Q: The target is a PqqD family protein from Archaea, and the binder is a 92-residue minibinder. Before any residue is named, here are both chains.
Target: MELEKLYKKGNVARAEDGSLLLVNDDKVAYSVNEVVIMIWDVCNGISFKELVNVIASSSGEDTAQLKPALEGLINEMVEAKLIEIR
Starting binder: DIEEIRAEHYRAGRGGIYPNTEAARKLRDYILYWLARQYKDAEDRDEKERLLIKLFRAANGNYSREELLRILSRVLGEEDARRFVDEYFASQ
How does the starting design sit?

A: Its N-terminal loop runs along two target strands. Binder Ile2, Glu3 and Ile5 lie by target Val12 to Arg14, while Arg11 and Gly13 make backbone hydrogen bonds around target Lys27 and Ala29. The binder's first helix then crosses the target's helices, with Leu27, Ile31, Trp34 and Leu35 against nonpolar residues such as Met38, Ile39 and Val42. Near its far end, Tyr33 and Arg74 reach target Glu61. All of this, structures and outcomes alike, comes from a structure prediction model rather than from measurement, and real binding may differ.

Q: Take R11M with A12W, two neighbours in the strand-pairing loop. What happens?

A: This variant ranks far lower, and the starting design remains the working design. Arg11 had backbone hydrogen bonds to target Lys27 and Ala29, and Ala12 only brushed Val28 and Ala29. The model settles on no reliable placement for the variant, so no new contacts can be read. Bulky Trp12 may not fit so close to the strand, but the pair isn't separated.

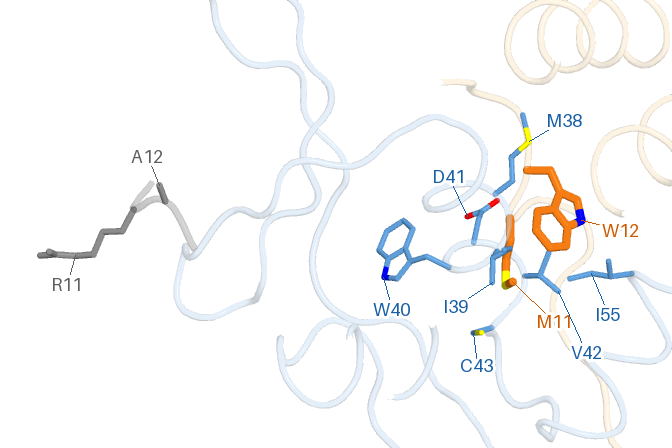
R11M and A12W, old side chains gray and new ones orange, with target residues in blue, including Met38, Val42 and Ile55; the variant is laid onto the earlier design's pose. Throughout, dashed lines are the polar contacts of just the one model drawn; some don't hold up in repeat predictions, and the text doesn't count them.

Q: And I5W in the loop, W34L in helix 1 and V75Y in helix 3, all together?

A: The modelled interaction gets much weaker, and the working design is unchanged. Ile5 had packed on target Ala13 and bonded through its backbone to Arg14; Trp34 had filled space against Val42 and Val54; Val75 had only grazed Ser58. Again the predicted placement is unreliable. Losing the broad aromatic Trp34 could matter, as could the larger side chain at 5, but nothing here tells them apart.

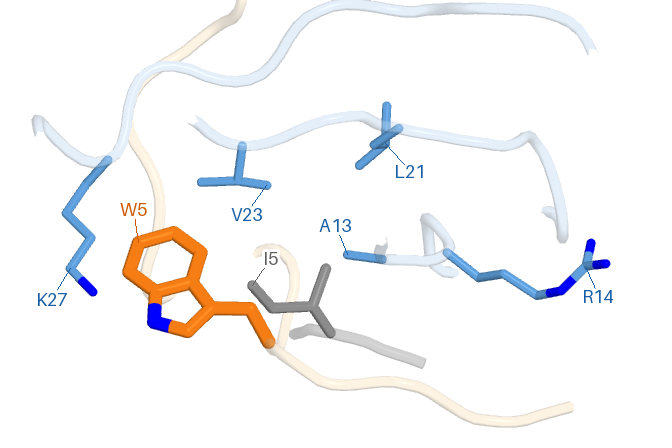
I5W, shown near target Ala13, Arg14, Leu21, Val23 and Lys27.

Q: Next, D29K in helix 1 and A58V in helix 2?

A: This variant ranks far higher, so both substitutions enter the working design. Asp29 had no steady target contact; Lys29 forms a salt bridge with target Glu61. Val58 trades Ala58's packing on Met38 for a light touch on Glu34 and Val35. Opposite charges meeting at Glu61 probably help, though the two changes are never tested apart.

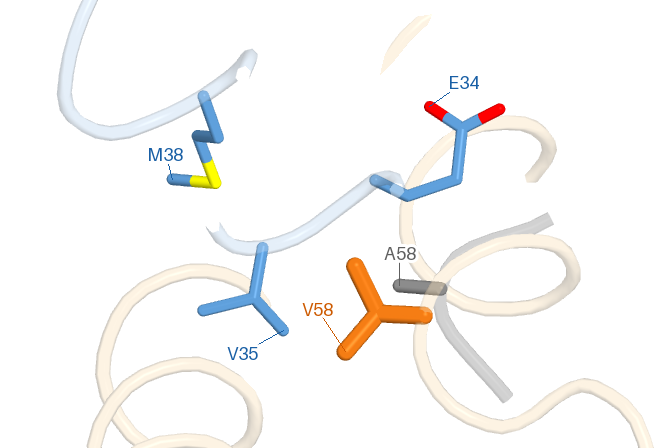
A58V, shown near target Glu34, Val35 and Met38.

Q: From there, Y10K in the loop, R37I late in helix 1 and R57D in helix 2?

A: The variant ranks far lower and is dropped. Tyr10 had packed on target Ala29, while Lys10 finds no steady partner. Ile37 still packs on Ser58, as Arg37 did, and Asp57 barely meets Glu34, where Arg57 had packed. Putting an acid beside acidic Glu34 is a likely handicap, as is losing the aromatic ring at 10. Ile2 and Glu3 also lose contacts with the first strand.

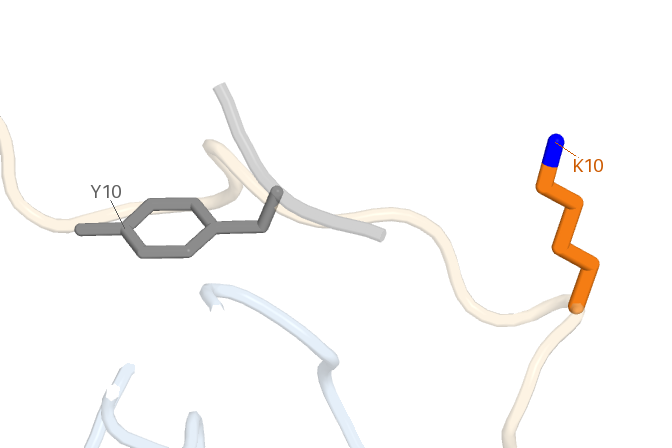
Y10K, with the old binder laid onto the new pose and no target residue close enough to be drawn.

Q: What about G13H in the loop with Y33A in helix 1?

A: The modelled interaction weakens greatly, leaving the working design as it was. Gly13 had a backbone hydrogen bond to target Ala29. His13 instead packs on Ala29 and Tyr30 and hydrogen-bonds to Ser31. Ala33 keeps only Ser59, giving up Tyr33's packing on Gly60 and its hydrogen bond to Glu61. A side chain at 13 may disturb the loop's pairing, since Glu3's backbone bond to Arg14 also goes, but Y33A could share the blame.

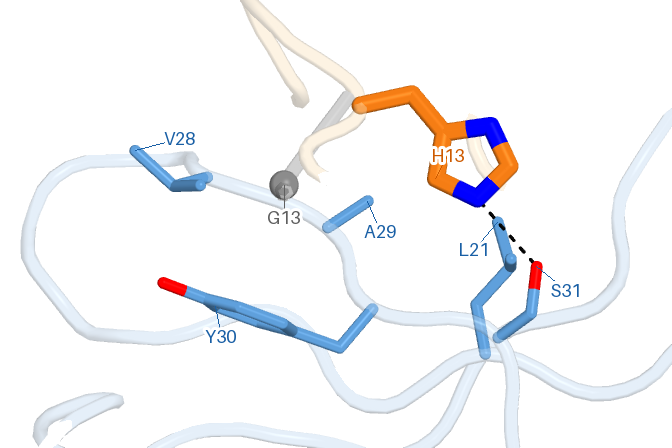
G13H, shown near target Leu21, Val28, Ala29, Tyr30 and Ser31.

Q: Now E3Q and I17T in the loop, plus K29E in helix 1?

A: It ranks far lower, and none of the three is kept. Gln3 preserves the backbone bond to target Arg14. Thr17 only skims Tyr30 and Ser31, where Ile17 had packed on Tyr30 and Met77 and bonded through its backbone to Ser31. Glu29 faces target Glu61, replacing a salt bridge with two like charges. Both that repulsion and the smaller, more polar residue at 17 are plausible causes.

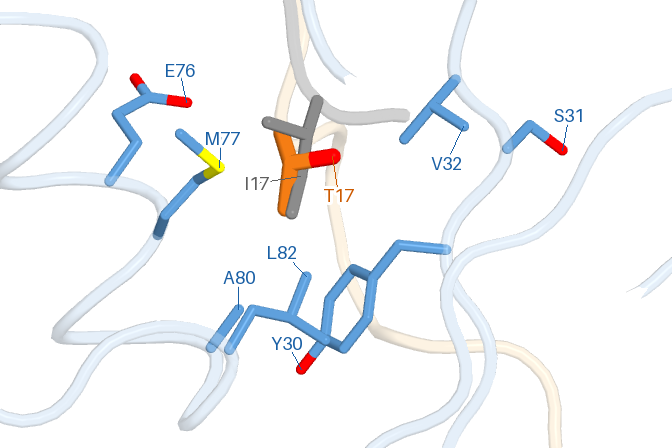
I17T, shown near target Tyr30, Ser31, Val32, Glu76, Met77, Ala80 and Leu82.

Q: And I2T and G15E in the loop, with Y33T in helix 1?

A: The variant falls far down the ranking, so the working design stands. Ile2 had packed on target Val12, Ala13 and Arg14; Thr2 holds none of them steadily. Glu15 also lacks a steady contact, and Thr33 merely grazes Ser58 and Ser59, without Tyr33's bond to Glu61. The loss of nonpolar bulk at 2 is one likely factor among three changes.

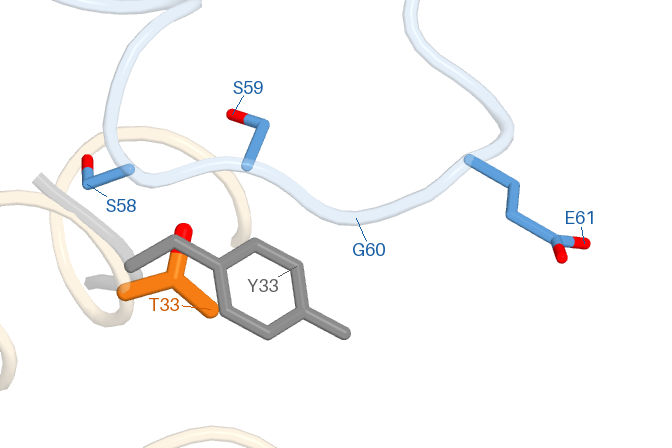
Y33T, shown near target Ser58, Ser59, Gly60 and Glu61.

Q: Y10F in the loop and A23V at the start of helix 1?

A: The modelled interaction gets much weaker, and neither substitution is carried forward. Yet Phe10 keeps the packing on target Ala29 and adds Lys27, while Val23 packs on Ala69, which Ala23 barely reached. Elsewhere, Lys29 no longer packs on Glu61. The contacts don't account for so large a drop.

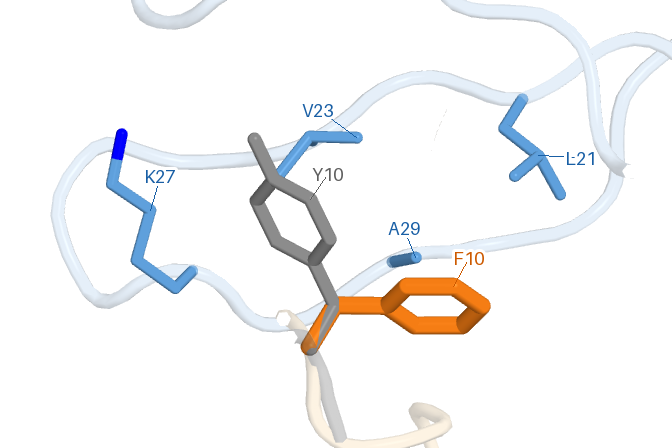
Y10F, shown near target Leu21, Val23, Lys27 and Ala29.

Q: Then K26R, Y30A and Y33S, all in helix 1?

A: This one ranks higher, and all three join the working design. Arg26 gains a salt bridge with target Glu61 and a hydrogen bond to Gln65, which Lys26 barely touched. Ala30 keeps Leu66 but loses Tyr30's packing on Thr63 and Gln65 and its bond to the backbone of Asp62. Ser33 packs on Ser58 and Ser59, without Tyr33's bond to Glu61. The new charge pairing may outweigh those losses, but the three aren't tested separately.

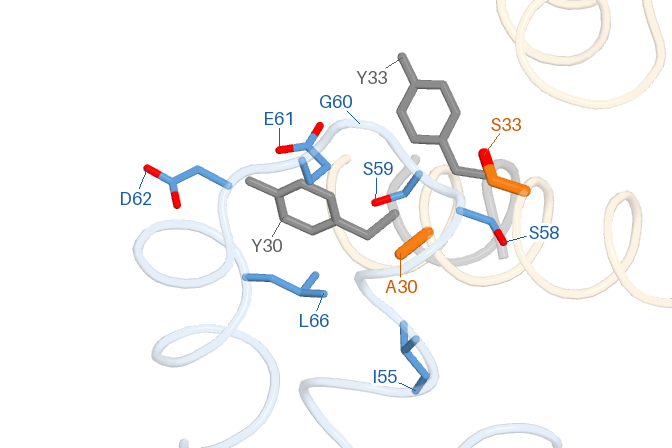
Y30A and Y33S, shown near target Ile55, Ser58, Ser59, Gly60, Glu61, Asp62 and Leu66.

Q: On that design, E4W and A7N in the loop and R26G in helix 1?

A: It ranks lower, and the working design is unchanged. Trp4 packs on target Arg14, Ala15, Glu16 and Gly18, whereas Glu4 had sat on Glu16 despite the like charge. Asn7 adds hydrogen bonds to Glu16. Gly26, however, has no side chain to replace Arg26's salt bridge with Glu61 or its bond to Gln65. That loss may outweigh the gains, though the trio can't be untangled.

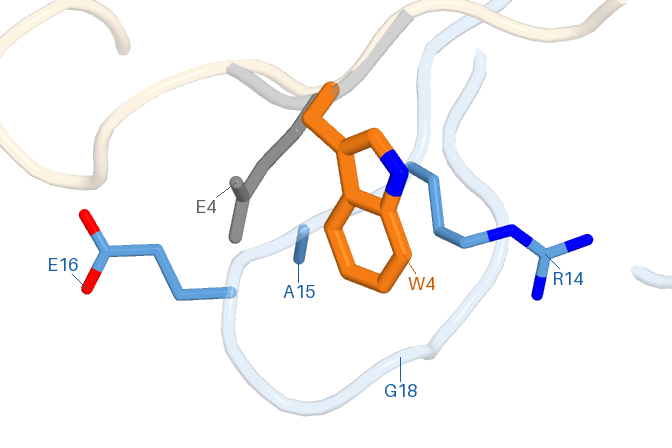
E4W, shown near target Arg14, Ala15, Glu16 and Gly18.

Q: K54R in helix 2 with N62A in a loop?

A: The variant ranks lower and is set aside. Arg54 packs on target Met38 just as Lys54 did, and position 62 has no steady target contact before or after. The one recorded loss is Val58's packing on Met38. Arginine's larger head group may crowd that spot, but this remains a guess.

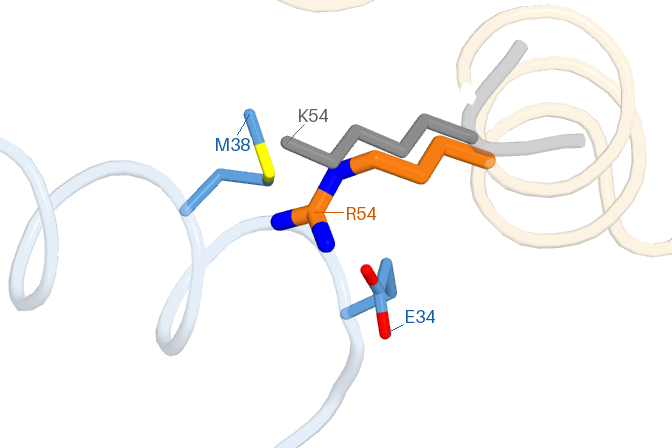
K54R, shown near target Glu34 and Met38.

Q: G13I in the loop and L52K in helix 2?

A: The modelled interaction weakens greatly, so Gly13 and Leu52 stay. Ile13 packs on target Tyr30, Val32 and Val36, and its backbone bond moves from Ala29 to Ser31. Arg11 loses its backbone bond to Ala29, and Tyr18 its bond to the backbone of Val32. Position 52 touches nothing steadily in either version. The added bulk at 13 seems to shift the loop.

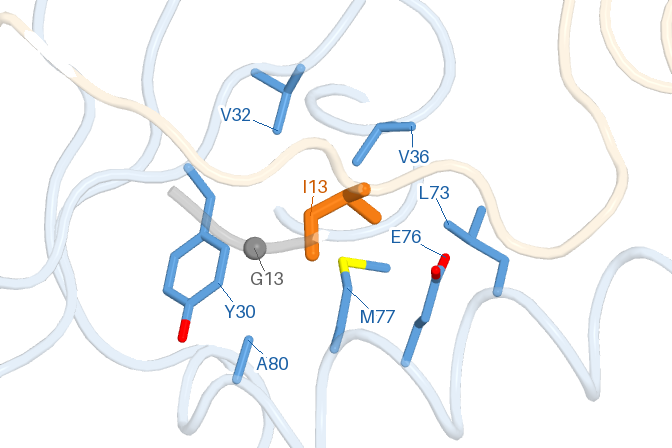
G13I, with the old binder laid onto the new pose, near target Tyr30, Val32, Val36, Leu73, Glu76, Met77 and Ala80.

Q: A12G in the loop, again with K54R?

A: It ranks far lower, and the working design holds. Ala12's light touch on target Val28 and Ala29 disappears, as do the backbone bonds of Arg11 and Gly13 to Ala29; Gly15 gains one to Ser31. Arg54 still packs on Met38, while Val58 doesn't. Glycine's extra flexibility could loosen the loop, though K54R is present too.

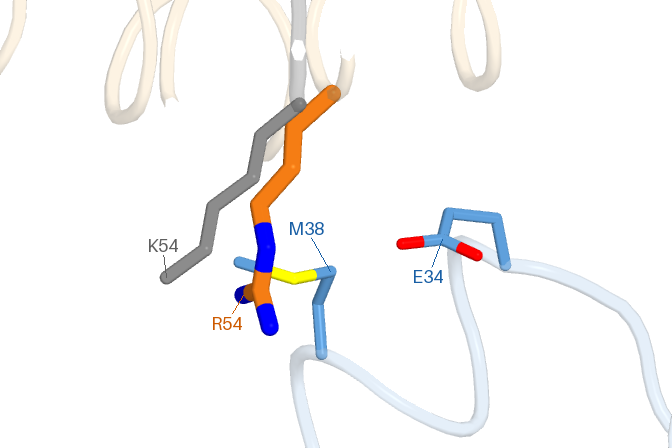
K54R in the variant with A12G, shown near target Glu34 and Met38.

Q: K54R once more, now with E87A in helix 4?

A: The variant ranks lower and isn't adopted. Position 87 has no steady target contact either way. Arg54 keeps Met38, and Val58 loses it, the same pattern as with N62A and A12G. That recurrence points toward K54R, but it is never tried alone.

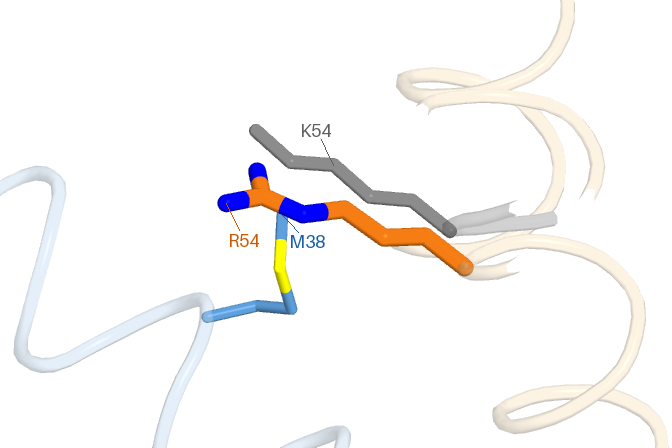
K54R in the variant with E87A, shown near target Met38.

Q: I2E in the loop and L27Y in helix 1?

A: The ranking drops far, and both original residues remain. Glu2 keeps target Val12 and forms a salt bridge with Arg14, but no longer packs on Ala13. Tyr27 reaches more of the target than Leu27, adding Val35, Leu66 and Leu73 and hydrogen bonds to the backbone of Ala69 and Leu70. More contacts don't mean a better prediction here. A charge in Ile2's nonpolar spot may cost more than its salt bridge returns.

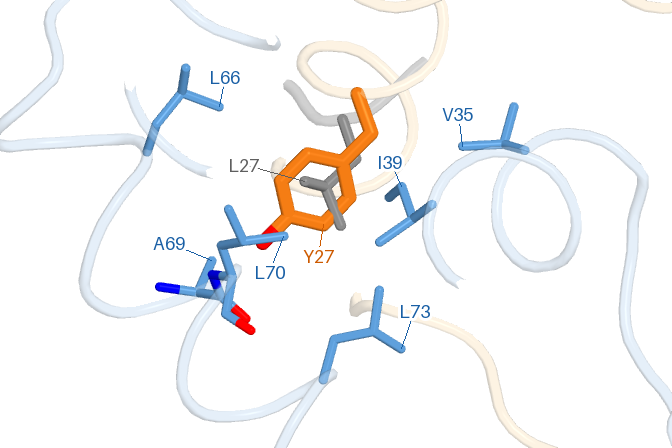
L27Y, shown near target Val35, Ile39, Leu66, Ala69, Leu70 and Leu73.

Q: E4R in the loop with R28H in helix 1?

A: The modelled interaction becomes much weaker, and the working design is kept. Arg4 removes the like charge near target Glu16 and hydrogen-bonds to the backbone of Ala15 and Glu16. His28 packs on Val35, as Arg28 did. Farther away, Lys29 loses its salt bridge with Glu61 and Tyr18 its bond to Val32. Why those distant contacts go isn't clear from the local changes.

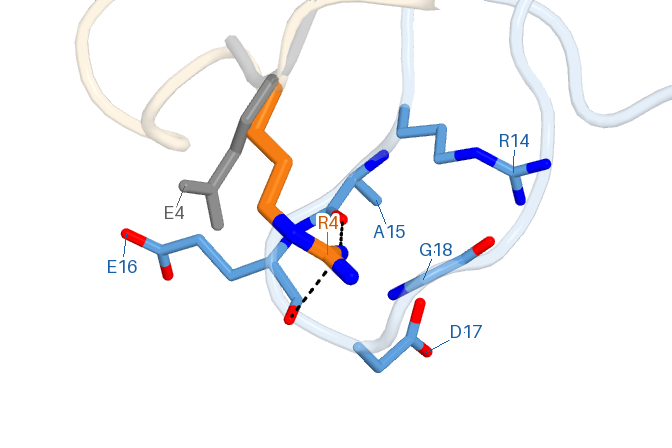
E4R, shown near target Arg14, Ala15, Glu16, Asp17 and Gly18.

Q: I5E in the loop and L35M in helix 1?

A: It ranks far lower, so neither is kept. Glu5 retains a backbone bond to target Arg14 and adds one to Val12, but loses Ile5's packing on Ala13. Ile2 and Glu3 lose contacts along the same strand. Met35 packs on Met38, as Leu35 did. A charged side chain probably suits this nonpolar spot poorly.

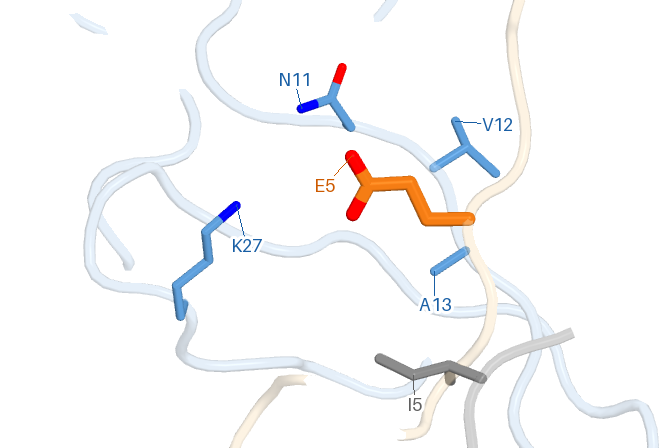
I5E, with the old binder laid onto the new pose, near target Asn11, Val12, Ala13 and Lys27.

Q: And R11E and Y18M in the loop, with R37Y in helix 1?

A: The variant ranks lower, and the working design stays put. Glu11 keeps both backbone bonds, to target Lys27 and Ala29. Met18 packs only on Val32, whereas Tyr18 had also covered Ser31 and Asn33 and bonded to the backbone of Val32. Tyr37 still packs on Ser58. Losing Tyr18's ring and hydroxyl is a reasonable explanation, not an isolated one.

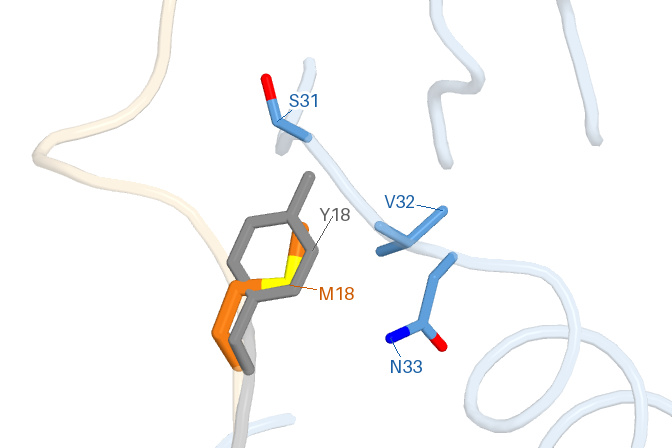
Y18M, shown near target Ser31, Val32 and Asn33.

Q: So which design comes out on top?

A: The working design carrying D29K, A58V, K26R, Y30A and Y33S. It ranks far higher than the starting design, and its modelled interface is confident.
Final binder: DIEEIRAEHYRAGRGGIYPNTEAARRLRKAILSWLARQYKDAEDRDEKERLLIKLFRVANGNYSREELLRILSRVLGEEDARRFVDEYFASQ

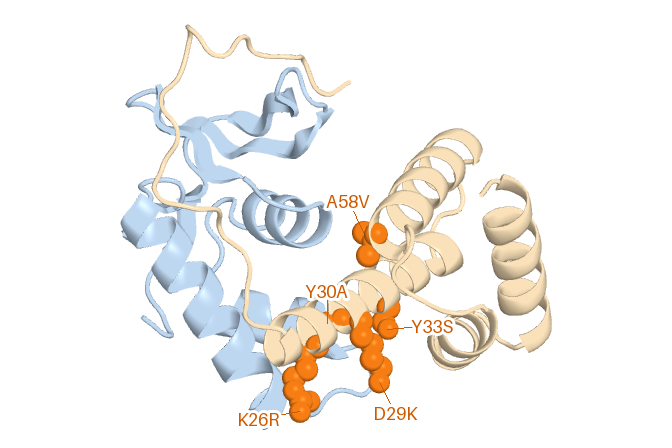
The whole final complex, target pale blue and binder pale orange, with the side chains that differ from the start as orange spheres.

Q: What does this target want from a binder?

A: The predictions favor a loop that pairs cleanly with the target's strands: nonpolar Ile at 2, 5 and 17, Tyr at 10 and 18, and Gly at 13, where both larger residues tried rank far lower. Ala12 also looks best left alone. On helix 1, they favor positive charge at 26 and 29, facing target Glu61, and accept small residues at 30 and 33 alongside Arg26. Leu27, Trp34 and Leu35 supply nonpolar contact with the target's helices, and Lys54 with Val58 suits the area around Met38. What to avoid is acid at 29, charge at 2 or 5, bulk at 13, and trading a sound fit for extra contacts. Because every variant combines substitutions, these are leanings rather than proven single-residue effects.